The target was the CRISPR-associated protein Cas2 from Bacillales.

Target sequence: MNRVAVITVGKTHSGKTTFAKALERQLANAIVVDQDNHAEILKTYYPVLVPKEGANAIKYALTQTIVDHAVDQTDCHVISCNANRNRQGRLKLLDFYRSKGFTTILVNFDMADELLETRIDQSGRDTSILRTVSSFHDVLKRQQAESIDNPGVTPTPDEADYLIHVANEQQVEAAISDIIIIASRGNGS

Starting minibinder: DLPPEVREIVEGYREAVRAALADRGIDRVTVNAQSFLGNIDDEFDGVEVPDDPDPEPPDIDTLIEDPARGVSVPFRSEDGTLWVLQITARQ

Predicted complex (target, then binder):
């Protein structure tokens, strides 16, 4: 059995979460790590610990605790469901998983901005977890500007063992099938 | 033990905050640094993470209002590591 670390890359509403949940259901012994779930728990049960301004350090600490347990105390595959659009941070995360013996797989969600705007309009996602803007349209605008100013946002094939691109819903099941095949390779029969 | 880059930034913030609070009788400033492997470039927080932050005083009004809770300042070191500085103050 070949342990895989699946790292999503993509703008808001690009389908990362839906993909991660579908992969978790189909890939045996896998967990999804999604910082947004931790943010919701904190806002709901521990709101005093969430800073009014600045970095949400307790969210990152919770995420790191869950990742460390999965990596060191289990043999699970890990699905890291985040935007992961900062190249330096993405490479650091990939290096971490590789140092722990994982095969690394980047899944880049490259959906057209017009489709993302439509998906935002149709979604009923709770905006209360947004801390610096009031709408997901504003999140998308920031992410569009980042793409123009920083070409490193888009992953390149040399960053991980595998790079899979998903531009539409029709490509999701093929991407999941490819990941399952990759996870079945290796020496741990 | 902090990398030299991070130690310099921590000391810069401690000095800036101490100077900003000097006339209010708040003279004990603690800066704790934590590192994370995670990437805070997520779609919901929208927090800017500067690669090379200037050591400016953070939100002083927030520190005065709740010095024990403090404020947090993120930055990314040259090797891509996410750092968060928790700055608290007391008399």
């Amino acid at each position: 059995m070949n342990r895989v670390a699946v790292i999503t890359v993509g703008k808001t509403h690009s389908g990362k979460t839906t993909f991660a949940k579908a992969l978790e259901r189909q890939l045996a012994n896998a967990i999804v790590v999604d910082q947004d779930n931790h943010a919701e728990i904190l806002k709901t049960y521990y709101p005093v610990l969430v800073p009014k301004e600045g970095a949400n350090a307790i969210k990152y600490a919770l995420t790191q605790t869950i990742v460390d347990h999965a990596v060191d105390q289990t043999d699970c595959h890990v699905i890291s469901c985040n935007a992961n659009r900062n190249r330096q941070g993405r490479l650091k995360l990939l290096d971490f998983y590789r140092s722990k013996g994982f095969t690394t797989i980047l899944v880049n969600f490259d959906m057209a901005d017009e489709l993302l705007e439509t998906r935002i309009d149709q979604s009923g996602r709770d905006t209360s977890i947004l801390r610096t803007v009031s709408s997901f349209h504003d999140v998308l605008k920031r992410q569009q500007a980042e793409s123009i100013d920083n070409p490193g946002v888009t992953p390149t094939p040399d960053e991980a063992d595998y790079l899979i691109h998903v531009a539409n819903e029709q490509q999701v099941e093929a991407a999941i099938s490819d990941i399952i095949i990759i996870a079945s390779r290796g020496n741990g029969s | 033990d902090l990398p030299p880059e991070v130690r310099e930034i921590v000391e810069g913030y401690r000095e800036a905050v101490r100077a900003a609070l000097a006339d209010r009788g708040i003279d004990r400033v603690t800066v704790n640094a934590q590192s994370f492997l995670g990437n805070i470039d997520d779609e919901f927080d929208g927090v800017e993470v500067p690669d090379d932050p200037d050591p400016e005083p953070p939100d002083i009004d927030t520190l005065i209002e709740d010095p024990a809770r403090g404020v947090s300042v993120p930055f990314r070191s040259e090797d891509g590591t996410l750092w968060v500085l928790q700055i608290t103050a007391r008399q």

All structures and binding effects described here were predicted by computation, not measured at the bench.

In the first round, the I40A and F44I form of the binder was predicted to grip the target more tightly. The binder's loop residue F44 had rested against target D36, R125, I129, L130 and F136. Isoleucine kept all but R125, reached target A39, and made backbone hydrogen bonds to D36 and R131, so perhaps the smaller side chain let the loop settle closer. Binder A40 still touched target Y60, as I40 had. Neither mutation was tested alone, and both went into the current lead.

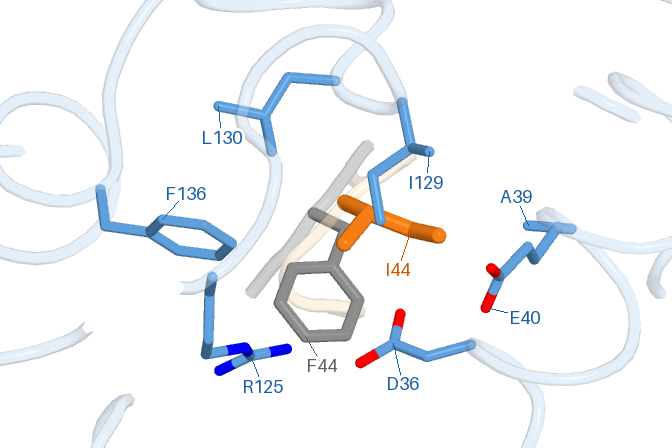
F44I among target D36, A39, I129, L130 and F136, with the old side chain gray, the new one orange and target residues blue. Each close-up shows one of several predicted models, with close polar atoms joined by dashes; a bond that most other predictions lack is treated as absent in the text.

Once I44L and G80S were made, the modelled interaction was preserved at about the level of the current lead, which stayed in place. Leucine held on to target D36, I129 and the R131 backbone, though it gave up A39, L130 and F136. Binder position 80, on the third strand, only grazed target Q88 and K92 either way. Another aliphatic residue seemed acceptable at 44.

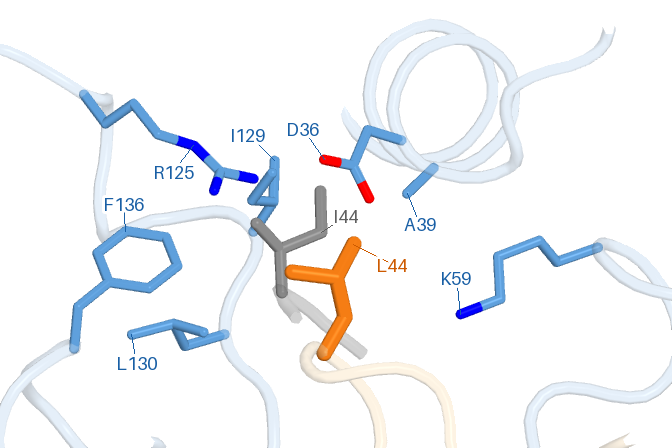
I44L with target D36, A39, I129, L130 and F136.

D42Y and E43Y probably left the binder holding the target far less tightly, and were dropped. In the current lead, these loop acids formed salt bridges, D42 with target K59 and E43 with target K16 and R125. The variant could not be placed reliably, so its contacts were unknown. Trading those charges for bulky rings was a plausible cause.

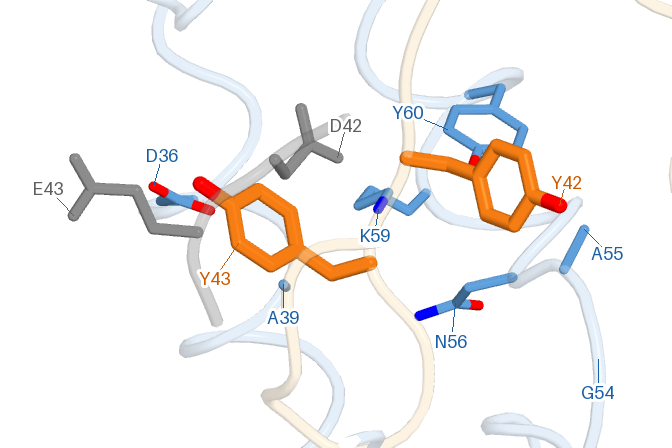
D42Y and E43Y laid onto the earlier design's pose, near target D36, N56, K59 and Y60.

With I44Y and T81I, predicted binding went down. Tyrosine kept most of the isoleucine's neighbours but lost target L130 and the backbone hydrogen bond to D36. Phenylalanine had lacked that bond too, hinting that a ring fitted less well, although leucine had lost it without evident cost. On the binder's third strand, I81 leaned against target K92 where threonine had hydrogen-bonded to it. Neither mutation was kept.

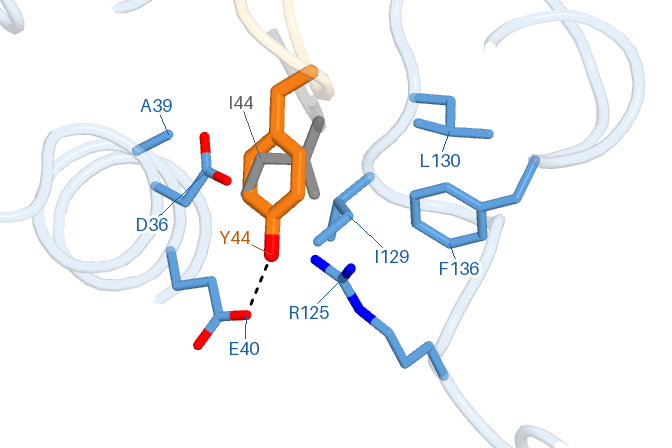
I44Y with target D36, A39, I129, L130 and F136.

The next round brought I9V, F36Y and S72A. They hardly changed computed binding, and the current lead stood. Binder position 9, in the first helix, had no lasting contact with the target. On the first strand, Y36 covered target A57, Y60 and A61 just as phenylalanine had. On the second, A72 lost the serine's side-chain hydrogen bond to target A55 but kept the backbone pairing, which may have been the part that mattered.

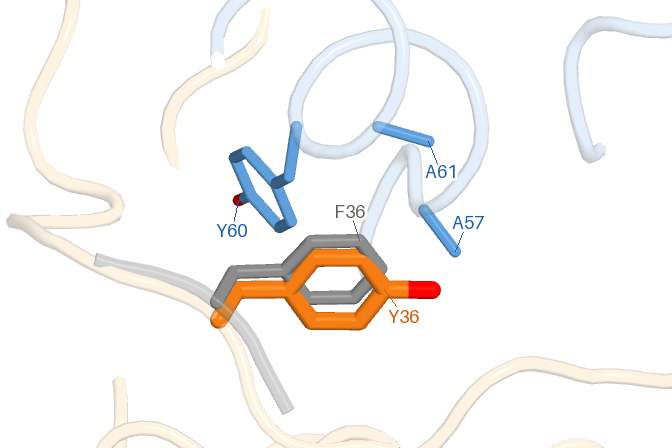
F36Y beside target A57, Y60 and A61.

The L37F and V84I form was predicted to grip less tightly and was set aside. In the binder's loop, F37 kept target Q64, L93 and F96 and exchanged K92 for V67, while I84 on the third strand met target A55, A57 and Y60, as valine had. Nearby, binder F36 lost target A57, and binder N39 lost its hydrogen bond to target N84. The added bulk may have nudged these neighbours out of place.

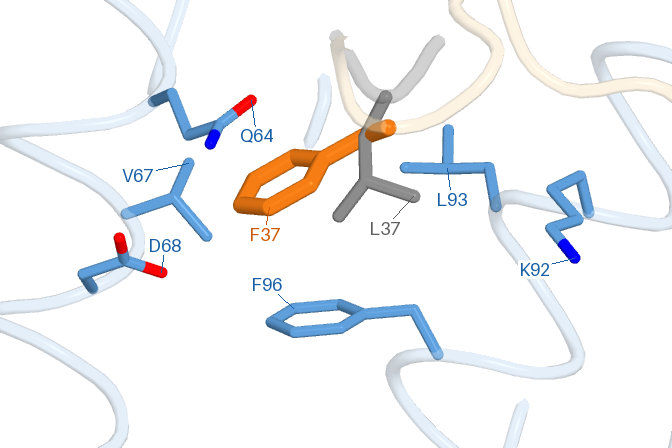
L37F with target Q64, V67, K92, L93 and F96.

Once R76S and D79I were made, the modelled interaction was undermined, so neither went forward. R76 had reached from the binder's second strand to hydrogen-bond with target N86 and lie along Q88, whereas serine made no lasting contact. Isoleucine at loop position 79 could not replace the aspartate's salt bridge to target K92. Either loss could have been responsible.

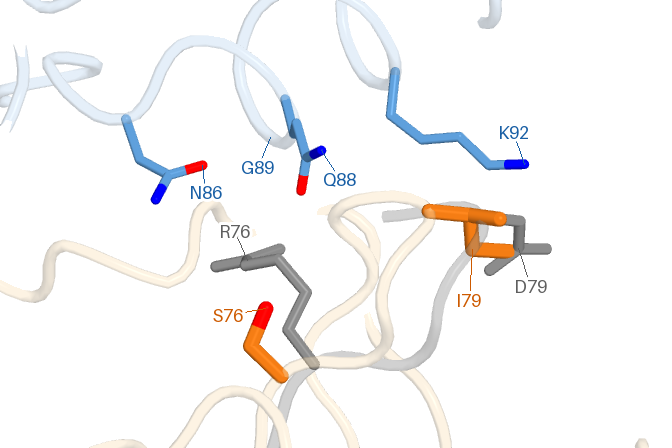
R76S and D79I near target N86, Q88 and K92.

I44K and R76V probably left the binder far more loosely bound, and were discarded. Lysine lost target A39, L130 and F136, along with the backbone hydrogen bonds, and brought a positive charge close to target R125. That looked a poor match for a partly hydrophobic site edged with arginine. Binder V76, however, also lost the hydrogen bond to target N86, so the blame could not be assigned.

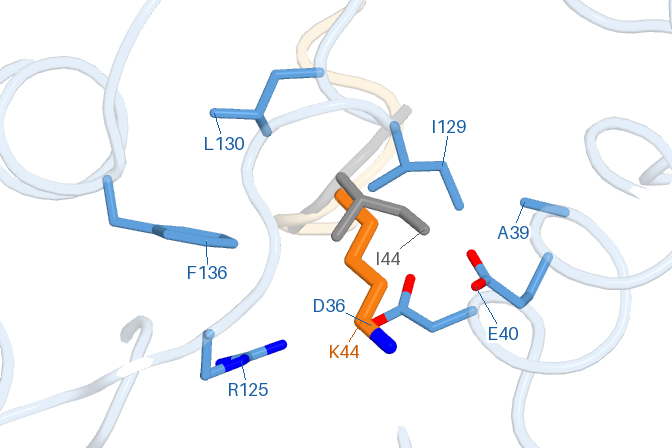
I44K with target D36, R125, I129, L130 and F136.

With A40S and D59H, predicted binding stayed about where it was, and so did the current lead. Binder S40 only brushed target Y60. At loop position 59, histidine stayed against target E53 without the aspartate's like charge. Binder T62 gained contact with E53, while binder L37 lost its backbone hydrogen bond to target Q64, so small gains and losses may have cancelled.

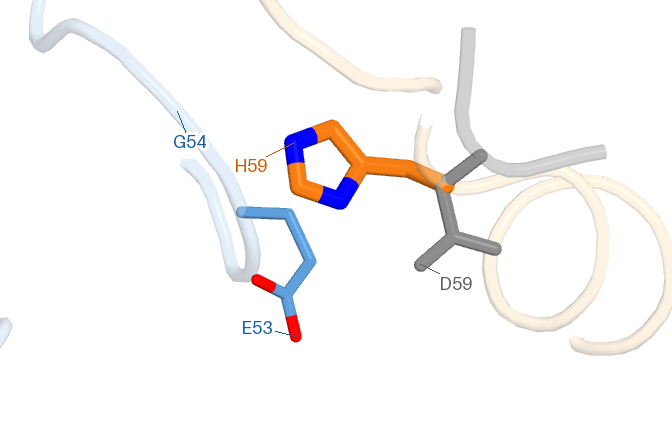
D59H beside target E53 and G54.

Then came D41A and D79R. They hurt computed binding and were not retained. The binder's loop residue D41 had hydrogen-bonded to the backbone of target R85, which a methyl group cannot do. Arginine at 79 removed the salt bridge to target K92 and scarcely reached the surface. As with D79I, losing that acid coincided with a setback, but again it was not the only change.

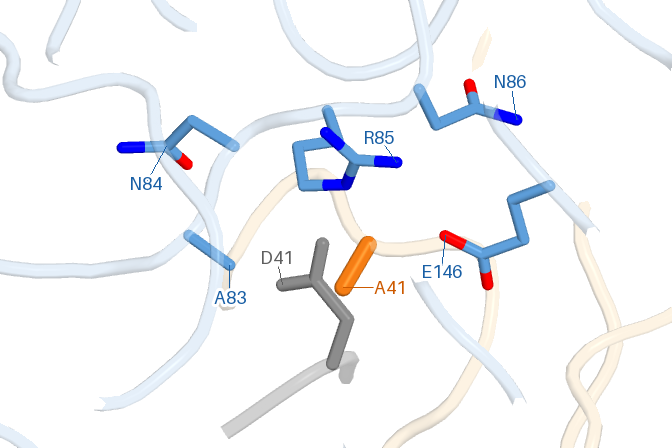
D41A near target A83, R85, N86 and E146.

The F36Y, G38V and V73T form was predicted to grip the target more tightly. Glycine at binder loop position 38 had only skimmed target G89 and L93, whereas valine nestled against Q35, Y60 and T63, apparently filling unused space. Binder Y36 kept the phenylalanine's contacts, and position 73 on the second strand still made no lasting ones. That pointed toward G38V, though no variant isolated it. All three mutations entered the current lead.

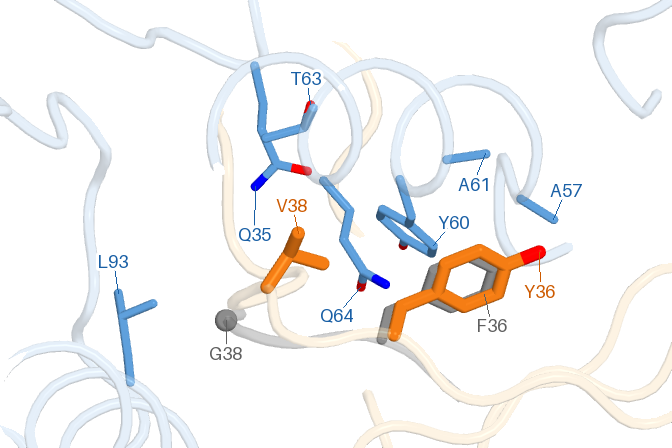
F36Y and G38V with target Q35, A57, Y60, A61 and T63.

Once Y36E and E43P were made, the modelled interaction was badly undermined, and the pair was rejected. Binder E36 found a hydrogen bond to target Q35 but no longer covered A57 and A61. Proline at 43 kept only target V139, giving up the salt bridges to K16 and R125 and the hydrogen bonds to T12 and D36. With neither a charge nor a backbone NH, it seemed ill-equipped to replace glutamate, though the lost ring may have mattered too.

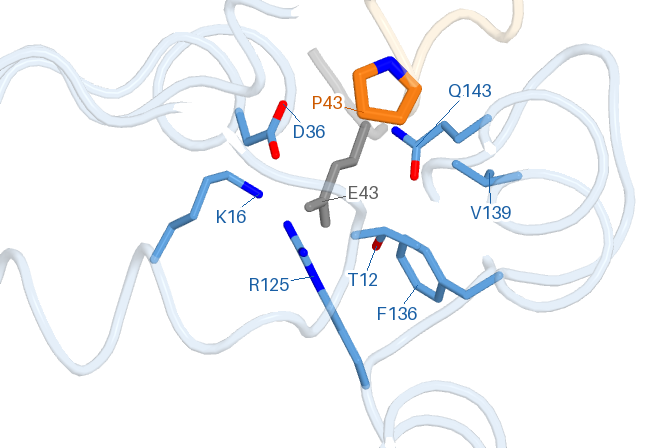
E43P with target T12, K16, D36, R125 and V139.

N39D and D59N probably left the binder holding the target more tightly, and both joined the current lead. In the binder's loop, D39 kept the backbone hydrogen bond to target Q35, left G89, and gained hydrogen bonds to N82 and the backbone of A83 and N84, a setting that likely suited a carboxylate. Binder D41 traded its bonds to the backbone of target N84 and R85 for a salt bridge to R142 and a hydrogen bond to Q143. Meanwhile binder N59 lay against target E53 without the former like charge, so either mutation could have helped.

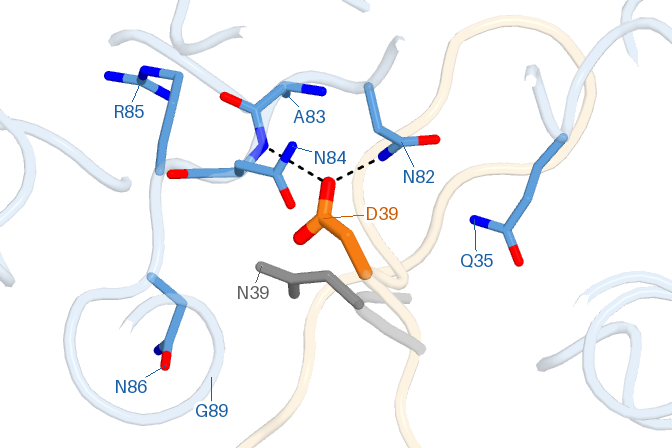
N39D with target Q35, N82, A83 and N84.

With Y36M and V84E, predicted binding fell sharply, and the current lead was unchanged. Methionine kept target Y60 and A61 but lost A57. Glutamate put a charge against target A57 and Y60 with no salt bridge to offset it, which was presumably costly. Binder D39 also lost its hydrogen bond to target N82.

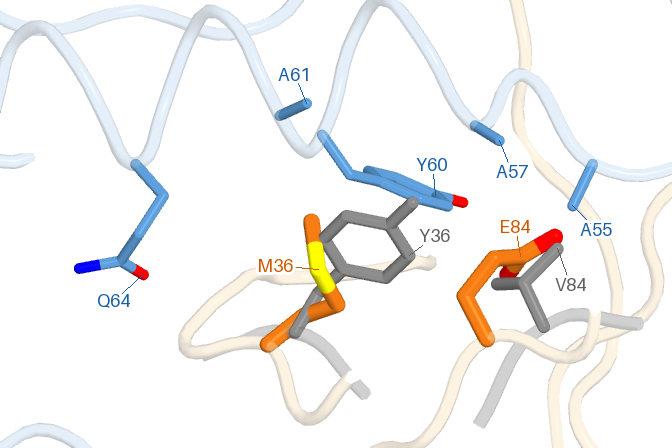
Y36M and V84E with target A55, A57, Y60 and A61.

Another round brought I44Q and T81K. They severely hurt computed binding and were dropped. Glutamine hydrogen-bonded to target D36 but lost A39, I129 and the backbone pairing with R131, while binder K81 sat against target K92, another positive residue. The whole binder shifted, and its Y36 lost target Y60. Together with the I44K round, this suggested that position 44 needed a nonpolar side chain.

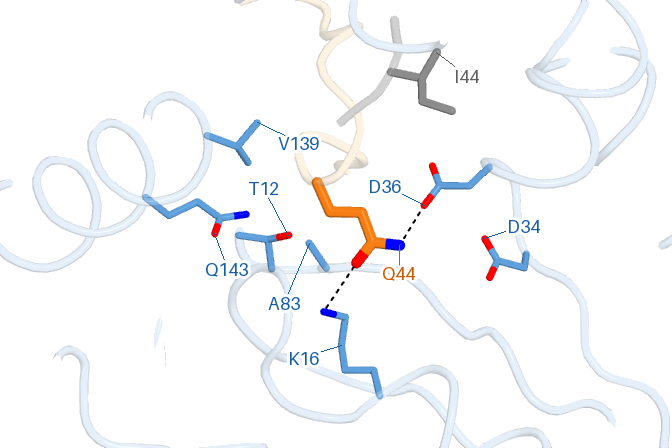
I44Q, with the old binder laid onto the new pose, near target T12, K16, D36 and V139.

The D42Q and R69Y form was predicted to grip less tightly and was not adopted. Glutamine reduced the salt bridge with target K59 to a neutral hydrogen bond. In another binder loop, R69 had hydrogen-bonded to the backbone of target P47 and V50, whereas tyrosine simply rested on V48 and L49. The new packing apparently did not repay the lost polar contacts.

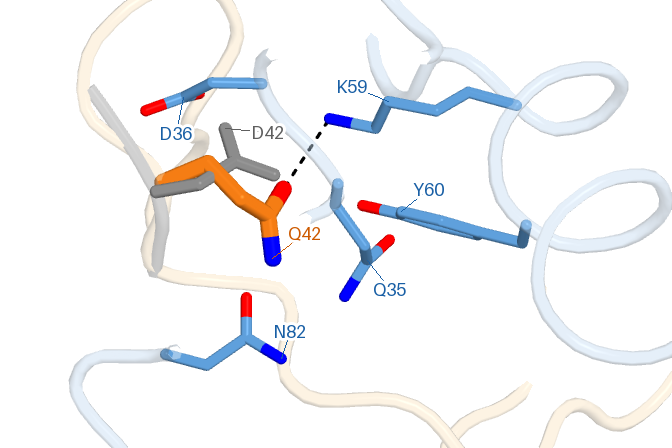
D42Q with target Q35, D36, K59 and N82.

The best design carried F36Y, G38V, N39D, I40A, F44I, D59N and V73T. It was predicted to bind far better than the start, with a confidently modelled interface.

Final sequence: DLPPEVREIVEGYREAVRAALADRGIDRVTVNAQSYLVDADDEIDGVEVPDDPDPEPPNIDTLIEDPARGVSTPFRSEDGTLWVLQITARQ

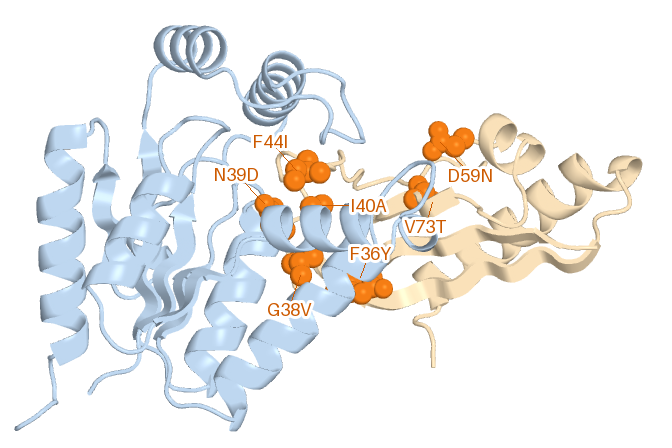
The final complex, with the target pale blue, the binder pale orange and side chains that differ from the start as orange spheres.

Overall, the predictions favored an interface carried by binder residues 36 to 46, although mutations always came in groups and individual preferences remained inferences. The nonpolar preferences were an aromatic ring at 36 over target A57, Y60 and A61, leucine at 37, valine at 38, and isoleucine or leucine at 44 beside target I129. Between them, the favored residues were acids: D39 for target N82 to N84, D41 for target R142, D42 for target K59 and E43 for target R125. Farther along the binder, the predictions favored keeping V84 against target Y60 and the hydrogen-bonding arginines at 69 and 76. They disfavored removing the loop's acids, adding bulk at 37 and 84, losing the ring at 36, and placing polar or charged side chains at 44 or 84.